The target is a phosphopantetheine-binding protein from Streptomyces.

Target sequence: MTKNSDQWNSGDFSVESNLHPSGASAGAAVDLAESLWSEILGPDADTGTGFLENGGDSFRAVLLTTRLYELTGREVEYLDVLEADGAAAIARLLTTDTPGS

Starting binder sequence: SNMEEMKREGLRLLKNLVRMLKRAGEPDPMLKDALRGVLKMALADPDYEDLIEEIADIYAKSVDEAIERAEEIIEELEEALN

Modelled complex:
């Protein structure tokens, strides 16, 4: 295999044609998840405790899933948001190829 | 203008929620609560509180009827916000 940035995602044919991050962009997914966590649940929200424990509800979960769809193109299930035990769980939903729950 | 932005956000949320209601297929109490909140944002007027509760009650009995009501609201909002 030729070692060339054009061969995986150097941008030869635009890696930005999709909004969803590649699985290797863990830092960007964490930053996004934490930003949305604070935005949806409030500045007092703890990224290390669960969505429901931070005052989340089904409306907030729909809001978060909608923002994720707009920003990444991924359809995250609202139940996965409700069950998230922290912002890192949201970040994992953005970087894993999980076909369901 | 802030009212228009809130309605546009509510409209986006309502469209996504309808997709979720169709996928769920059966009444879900948590989605009923979400429907109330999303409609409050999309309609942005306390005079609609009785209508919002009516649609939430419809959802508990028939997902398809609630979807029809929500799609009517989507159409009205799209016309108003164009």

Every structure and binding outcome described here comes from computational prediction, not from measurement.

The first variant carries N16A. In the binder's first helix, N16 rests against target T66 and hydrogen-bonds to T65 and T66. The N16A variant is predicted to bind the target less avidly than the parent sequence, here the starting design. No reliable bound arrangement emerges, plausibly because alanine cannot hydrogen-bond to the threonine hydroxyls.

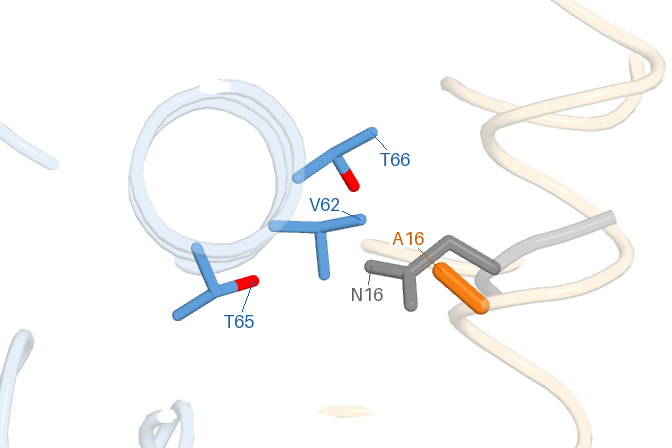
N16A beside target V62, T65 and T66, with the old side chain gray, the new one orange and target residues blue. Dashes in these pictures mark polar contacts in a single prediction; the text goes by what most predictions agree on, which may be fewer bonds.

Binder M30, in the second helix, lies against target Y78 and L82, and its backbone hydrogen-bonds to S58. If the binder is given M30G, it is expected to bind the target far better. Glycine only grazes S58 and Y78, so added contact at this position cannot explain the gain. Removing a bulky side chain may let the helix settle more comfortably. M30G joins the parent sequence.

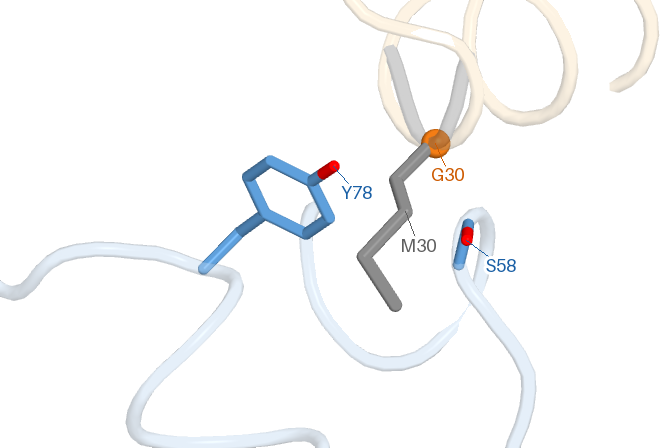
M30G near target S58 and Y78, with the old binder superimposed on the new pose.

Next comes E9P/L13F/L17A/D28L. In the binder's first helix, E9 brushes target L63 and R67, L13 contacts L63 and T66, and L17 contacts V62. Binder loop residue D28 hydrogen-bonds to Y78. Modeled together, these edits appear to impair binding severely, and the binder's placement becomes uncertain. Proline may disturb the helix and leucine cannot keep the side-chain hydrogen bond, but no single edit can be blamed.

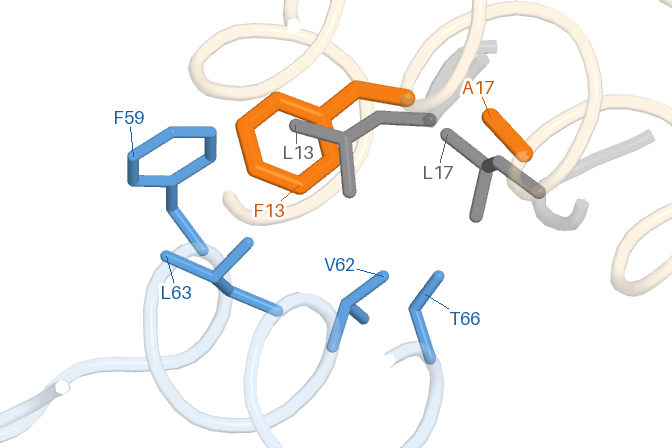
L13F and L17A overlaid on the earlier pose, with target F59, V62, L63 and T66.

E9Q/R12Y/L13Y/G37S revisits binder E9 and L13. It also replaces R12, which forms a salt bridge with target E70, and G37, which skims target F59. This variant is predicted to bind much less avidly than the parent sequence. It has no convincing docked position, perhaps because a charge pair is lost while two large rings are added.

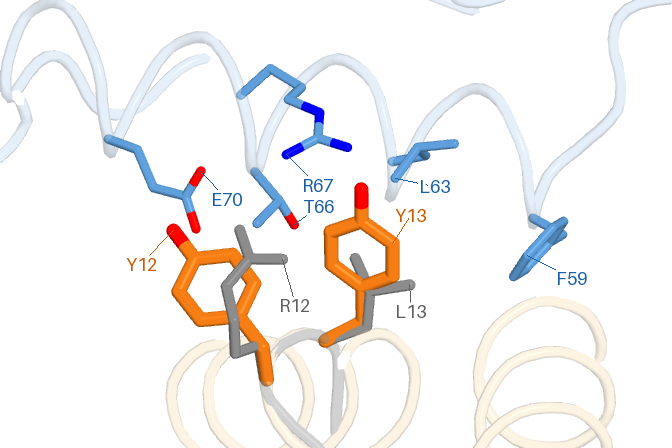
L13Y and R12Y overlaid on the earlier pose, with target F59, L63, T66, R67 and E70.

Binder A34, in the second helix, sits against target V62. Given A34N, the binder is expected to bind far worse. Asparagine still touches V62, but it probably presses a larger, polar group against a hydrophobic surface that cannot satisfy its hydrogen bonds.

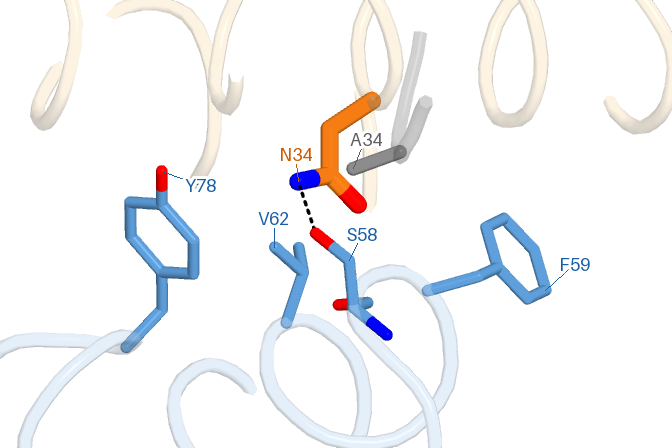
A34N among target S58, F59, V62 and Y78.

In N16H/A24Q/V38I/D45S, binder N16 starts out touching and hydrogen-bonding to target T66, and V38 leans on F59. Neither A24 nor D45 has a lasting target contact. The modeled combination appears to enhance binding. H16 lies across T65, T66 and Y69 and hydrogen-bonds to T66 and E75, while binder R19 gains a hydrogen bond to Y69. I38 stays on F59, and Q24 and S45 make no consistent contact. Histidine's broad, polar ring is an attractive explanation, although its effect is not isolated. All four edits enter the parent sequence.

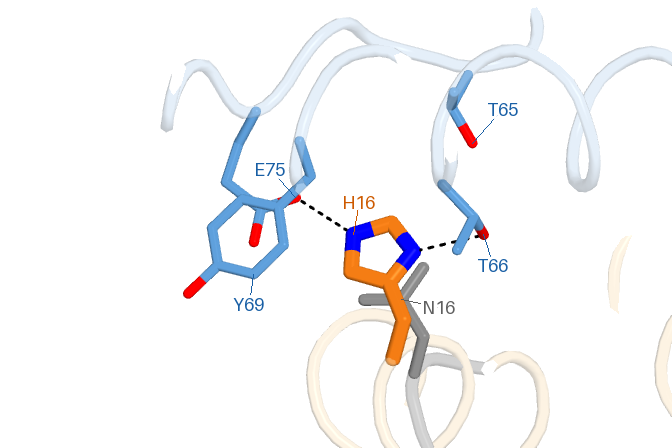
N16H with target T65, T66, Y69 and E75.

Binder L31, in the second helix, presses against target Y78. The L31A variant is predicted to bind far less avidly than the parent sequence. Alanine still touches Y78 and adds a backbone hydrogen bond to it, and binder G30, A34 and I38 pick up contacts, but H16 loses its bond to E75. A methyl group probably covers too little of the tyrosine ring, letting the interface shift.

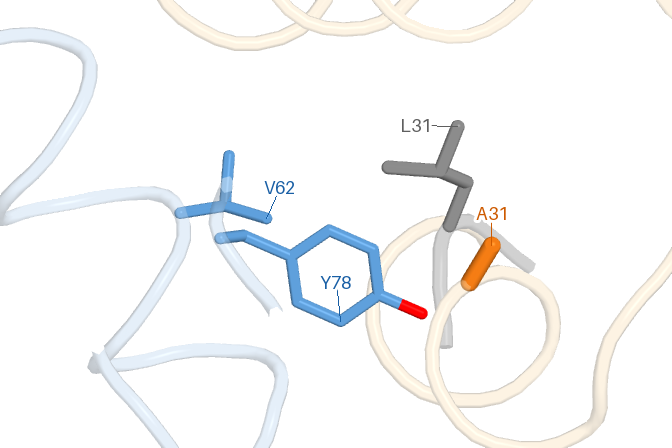
L31A beside target V62 and Y78.

A34L returns to the binder alanine facing target V62. With this edit, the binder is expected to bind much worse. Leucine reaches S58, V62 and Y78, and binder L13 gains contact with F59 and V62, yet the H16–E75 and D28–Y78 hydrogen bonds disappear. Since both polar and hydrophobic replacements fare badly, size is the likely constraint at position 34.

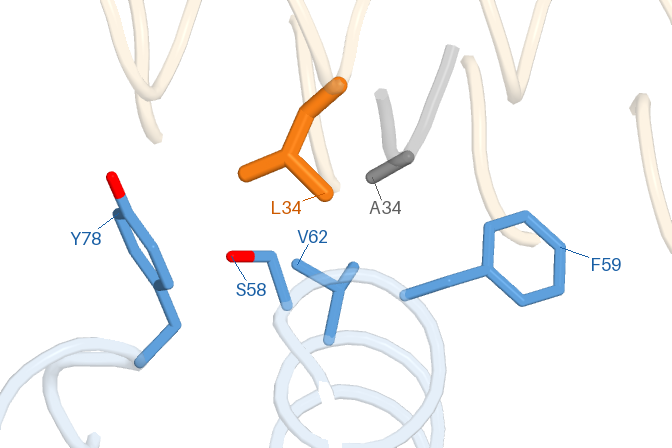
A34L among target S58, F59, V62 and Y78.

Binder R19 lies along target Y69, hydrogen-bonds to it and forms a salt bridge with E75. What is modeled here is R19L, and it appears to leave binding essentially unaffected. Leucine only brushes Y69, so the arginine's interactions may add little net benefit, as is common for charge pairs exposed to water. The parent sequence keeps R19.

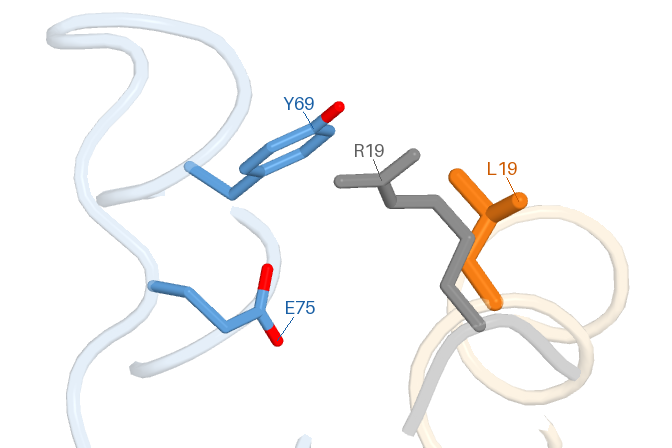
R19L beside target Y69 and E75.

R12Q/R23L/G30M/L31F alters both binder helices. R12 pairs with target E70, R23 pairs with E75 and E77, G30 grazes S58 and Y78, and L31 contacts Y78. The variant is predicted to bind far less avidly than the parent sequence, and its pose is unresolved. Lost salt bridges and renewed bulk at position 30 could both contribute.

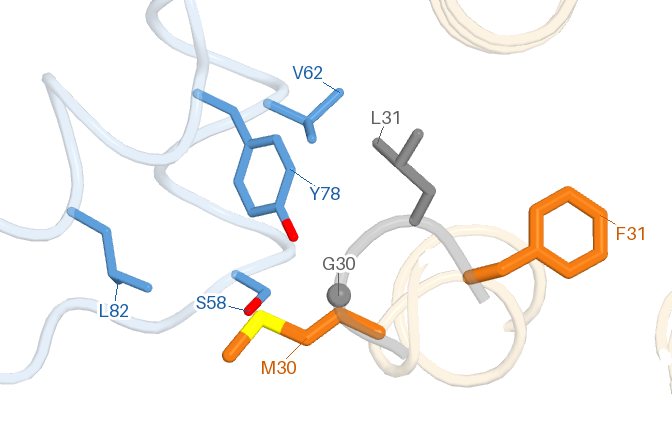
G30M and L31F overlaid on the earlier pose, with target S58, V62, Y78 and L82.

R12H/L13Y/R19Y/A34S replaces the binder arginines paired with target E70 and E75, the leucine on L63 and T66, and the alanine on V62. Given these edits, the binder is expected to bind far worse. No trustworthy complex emerges. Crowding at position 13 or 34 is possible, but cannot be separated from the loss of charge.

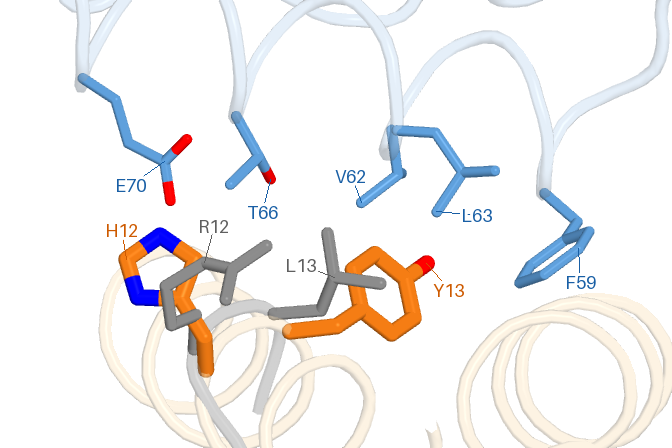
L13Y and R12H overlaid on the earlier pose, with target F59, V62, L63, T66 and E70.

Binder M20, in the first helix, nestles against target V62 and Y78. When M20Y is modeled, it appears to impair binding sharply. Tyrosine touches Y78 and hydrogen-bonds to its backbone and to E77, but the V62 contact and the H16–E75 bond are gone. The rigid ring probably cannot fit where flexible methionine does.

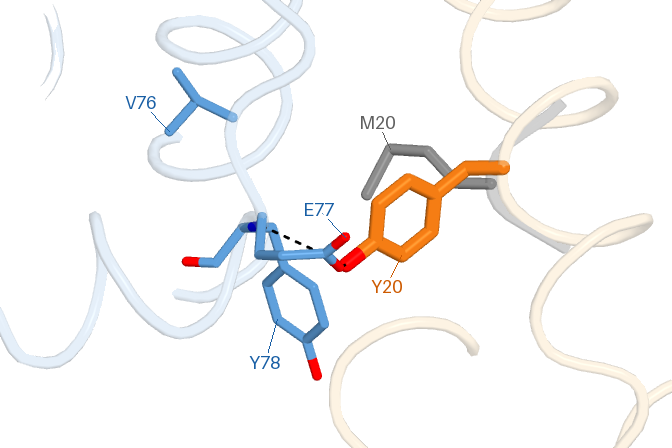
M20Y with target V76, E77 and Y78, the old binder superimposed on the new pose.

H16D/R19H/G30L/G37N changes binder H16 and R19, which both engage target Y69 and E75, and the glycines near S58 and F59. This variant is predicted to bind much less avidly than the parent sequence. The prediction cannot place it with confidence. Aspartate may be repelled by E75, and side chains replacing the glycines may crowd the target.

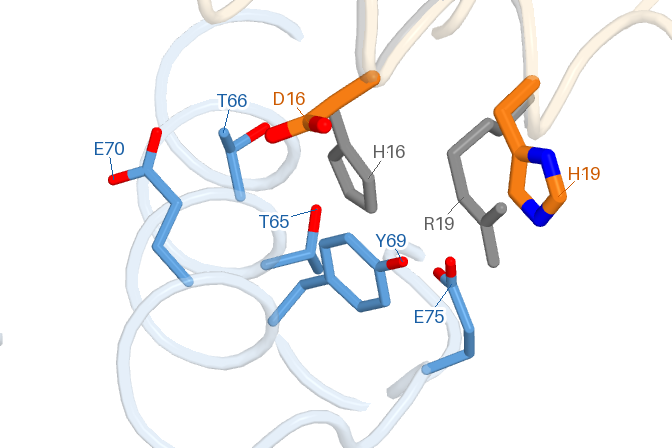
H16D and R19H overlaid on the earlier pose, with target T65, T66, Y69, E70 and E75.

L31M again edits the binder leucine on target Y78. With it, the binder is expected to bind no differently. Methionine keeps the contact and adds a backbone hydrogen bond to Y78. Alanine makes that bond too, so a sizeable hydrophobic side chain seems to be what matters. The parent sequence retains L31.

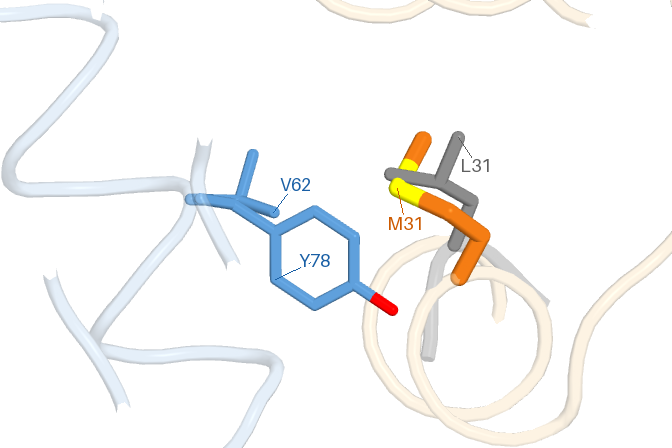
L31M beside target V62 and Y78.

R12E/R19M/D28E/L31K involves the binder's salt bridges to target E70 and E75 and its D28 and L31 contacts with Y78. The modeled combination appears to impair binding greatly, leaving no dependable pose. Glutamate would face the like charge of E70, and lysine brings charge to a hydrophobic contact, though neither is tested alone.

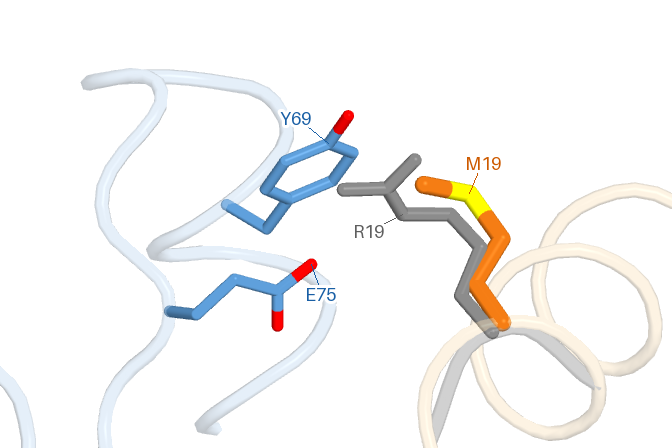
R19M overlaid on the earlier pose, with target Y69 and E75.

Binder L13 rests on target L63 and T66. The L13A variant is predicted to bind more avidly than the parent sequence. Alanine makes only glancing contact with those residues, while binder M41 now meets L63. The smaller side chain may make room for that contact, which fits the poor showing of the combinations with aromatic rings here. L13A is carried forward.

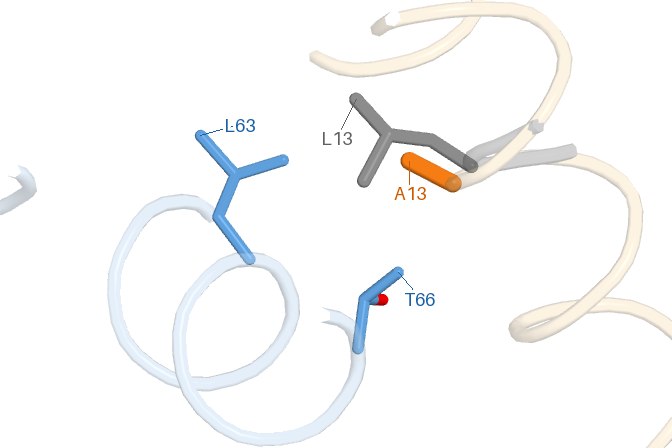
L13A beside target L63 and T66.

Binder D28 touches target Y78 and hydrogen-bonds to it. If the binder is given D28M, it is predicted to bind worse. Methionine still contacts Y78, binder P29 gains a backbone hydrogen bond to it, and A34 reaches S58. However, the aspartate's bond is lost, as are those from H16 to T66 and E75. D28 may help hold the whole interface in register.

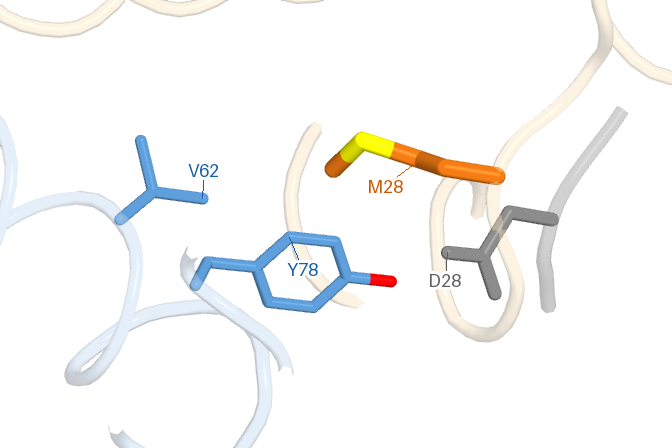
D28M near target V62 and Y78, with the old binder superimposed on the new pose.

The best design carries L13A/N16H/A24Q/M30G/V38I/D45S. It is predicted to bind far better than the starting design, with a confidently modeled interface.

Final binder sequence: SNMEEMKREGLRALKHLVRMLKRQGEPDPGLKDALRGILKMALASPDYEDLIEEIADIYAKSVDEAIERAEEIIEELEEALN

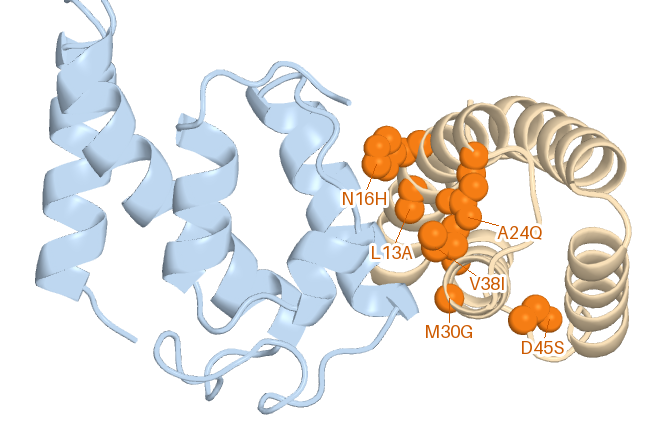
The final complex, with the target pale blue, the binder pale orange and side chains that differ from the start as orange spheres.

The predictions favor a binder that covers target F59, V62, L63 and Y78 with well-fitted hydrophobic side chains: methionine at binder position 20, leucine or methionine at 31, and I38 and M41 on F59. They favor small residues where the fit seems tight, namely alanine at 13 and 34 and glycine at 30.

Around this core, the favored design uses H16 to engage target T65, T66, Y69 and E75, and D28 to hydrogen-bond to Y78. Binder R12 and R23 complement E70 and E75, although neither is tested alone, while position 19 tolerates leucine. The predictions argue against enlarging position 34, putting tyrosine at 20, shrinking 31 to alanine or stripping the polar side chains from 16 and 28. New contacts are no guarantee of better predicted binding, especially when they come at the cost of the hydrogen bond between binder H16 and target E75.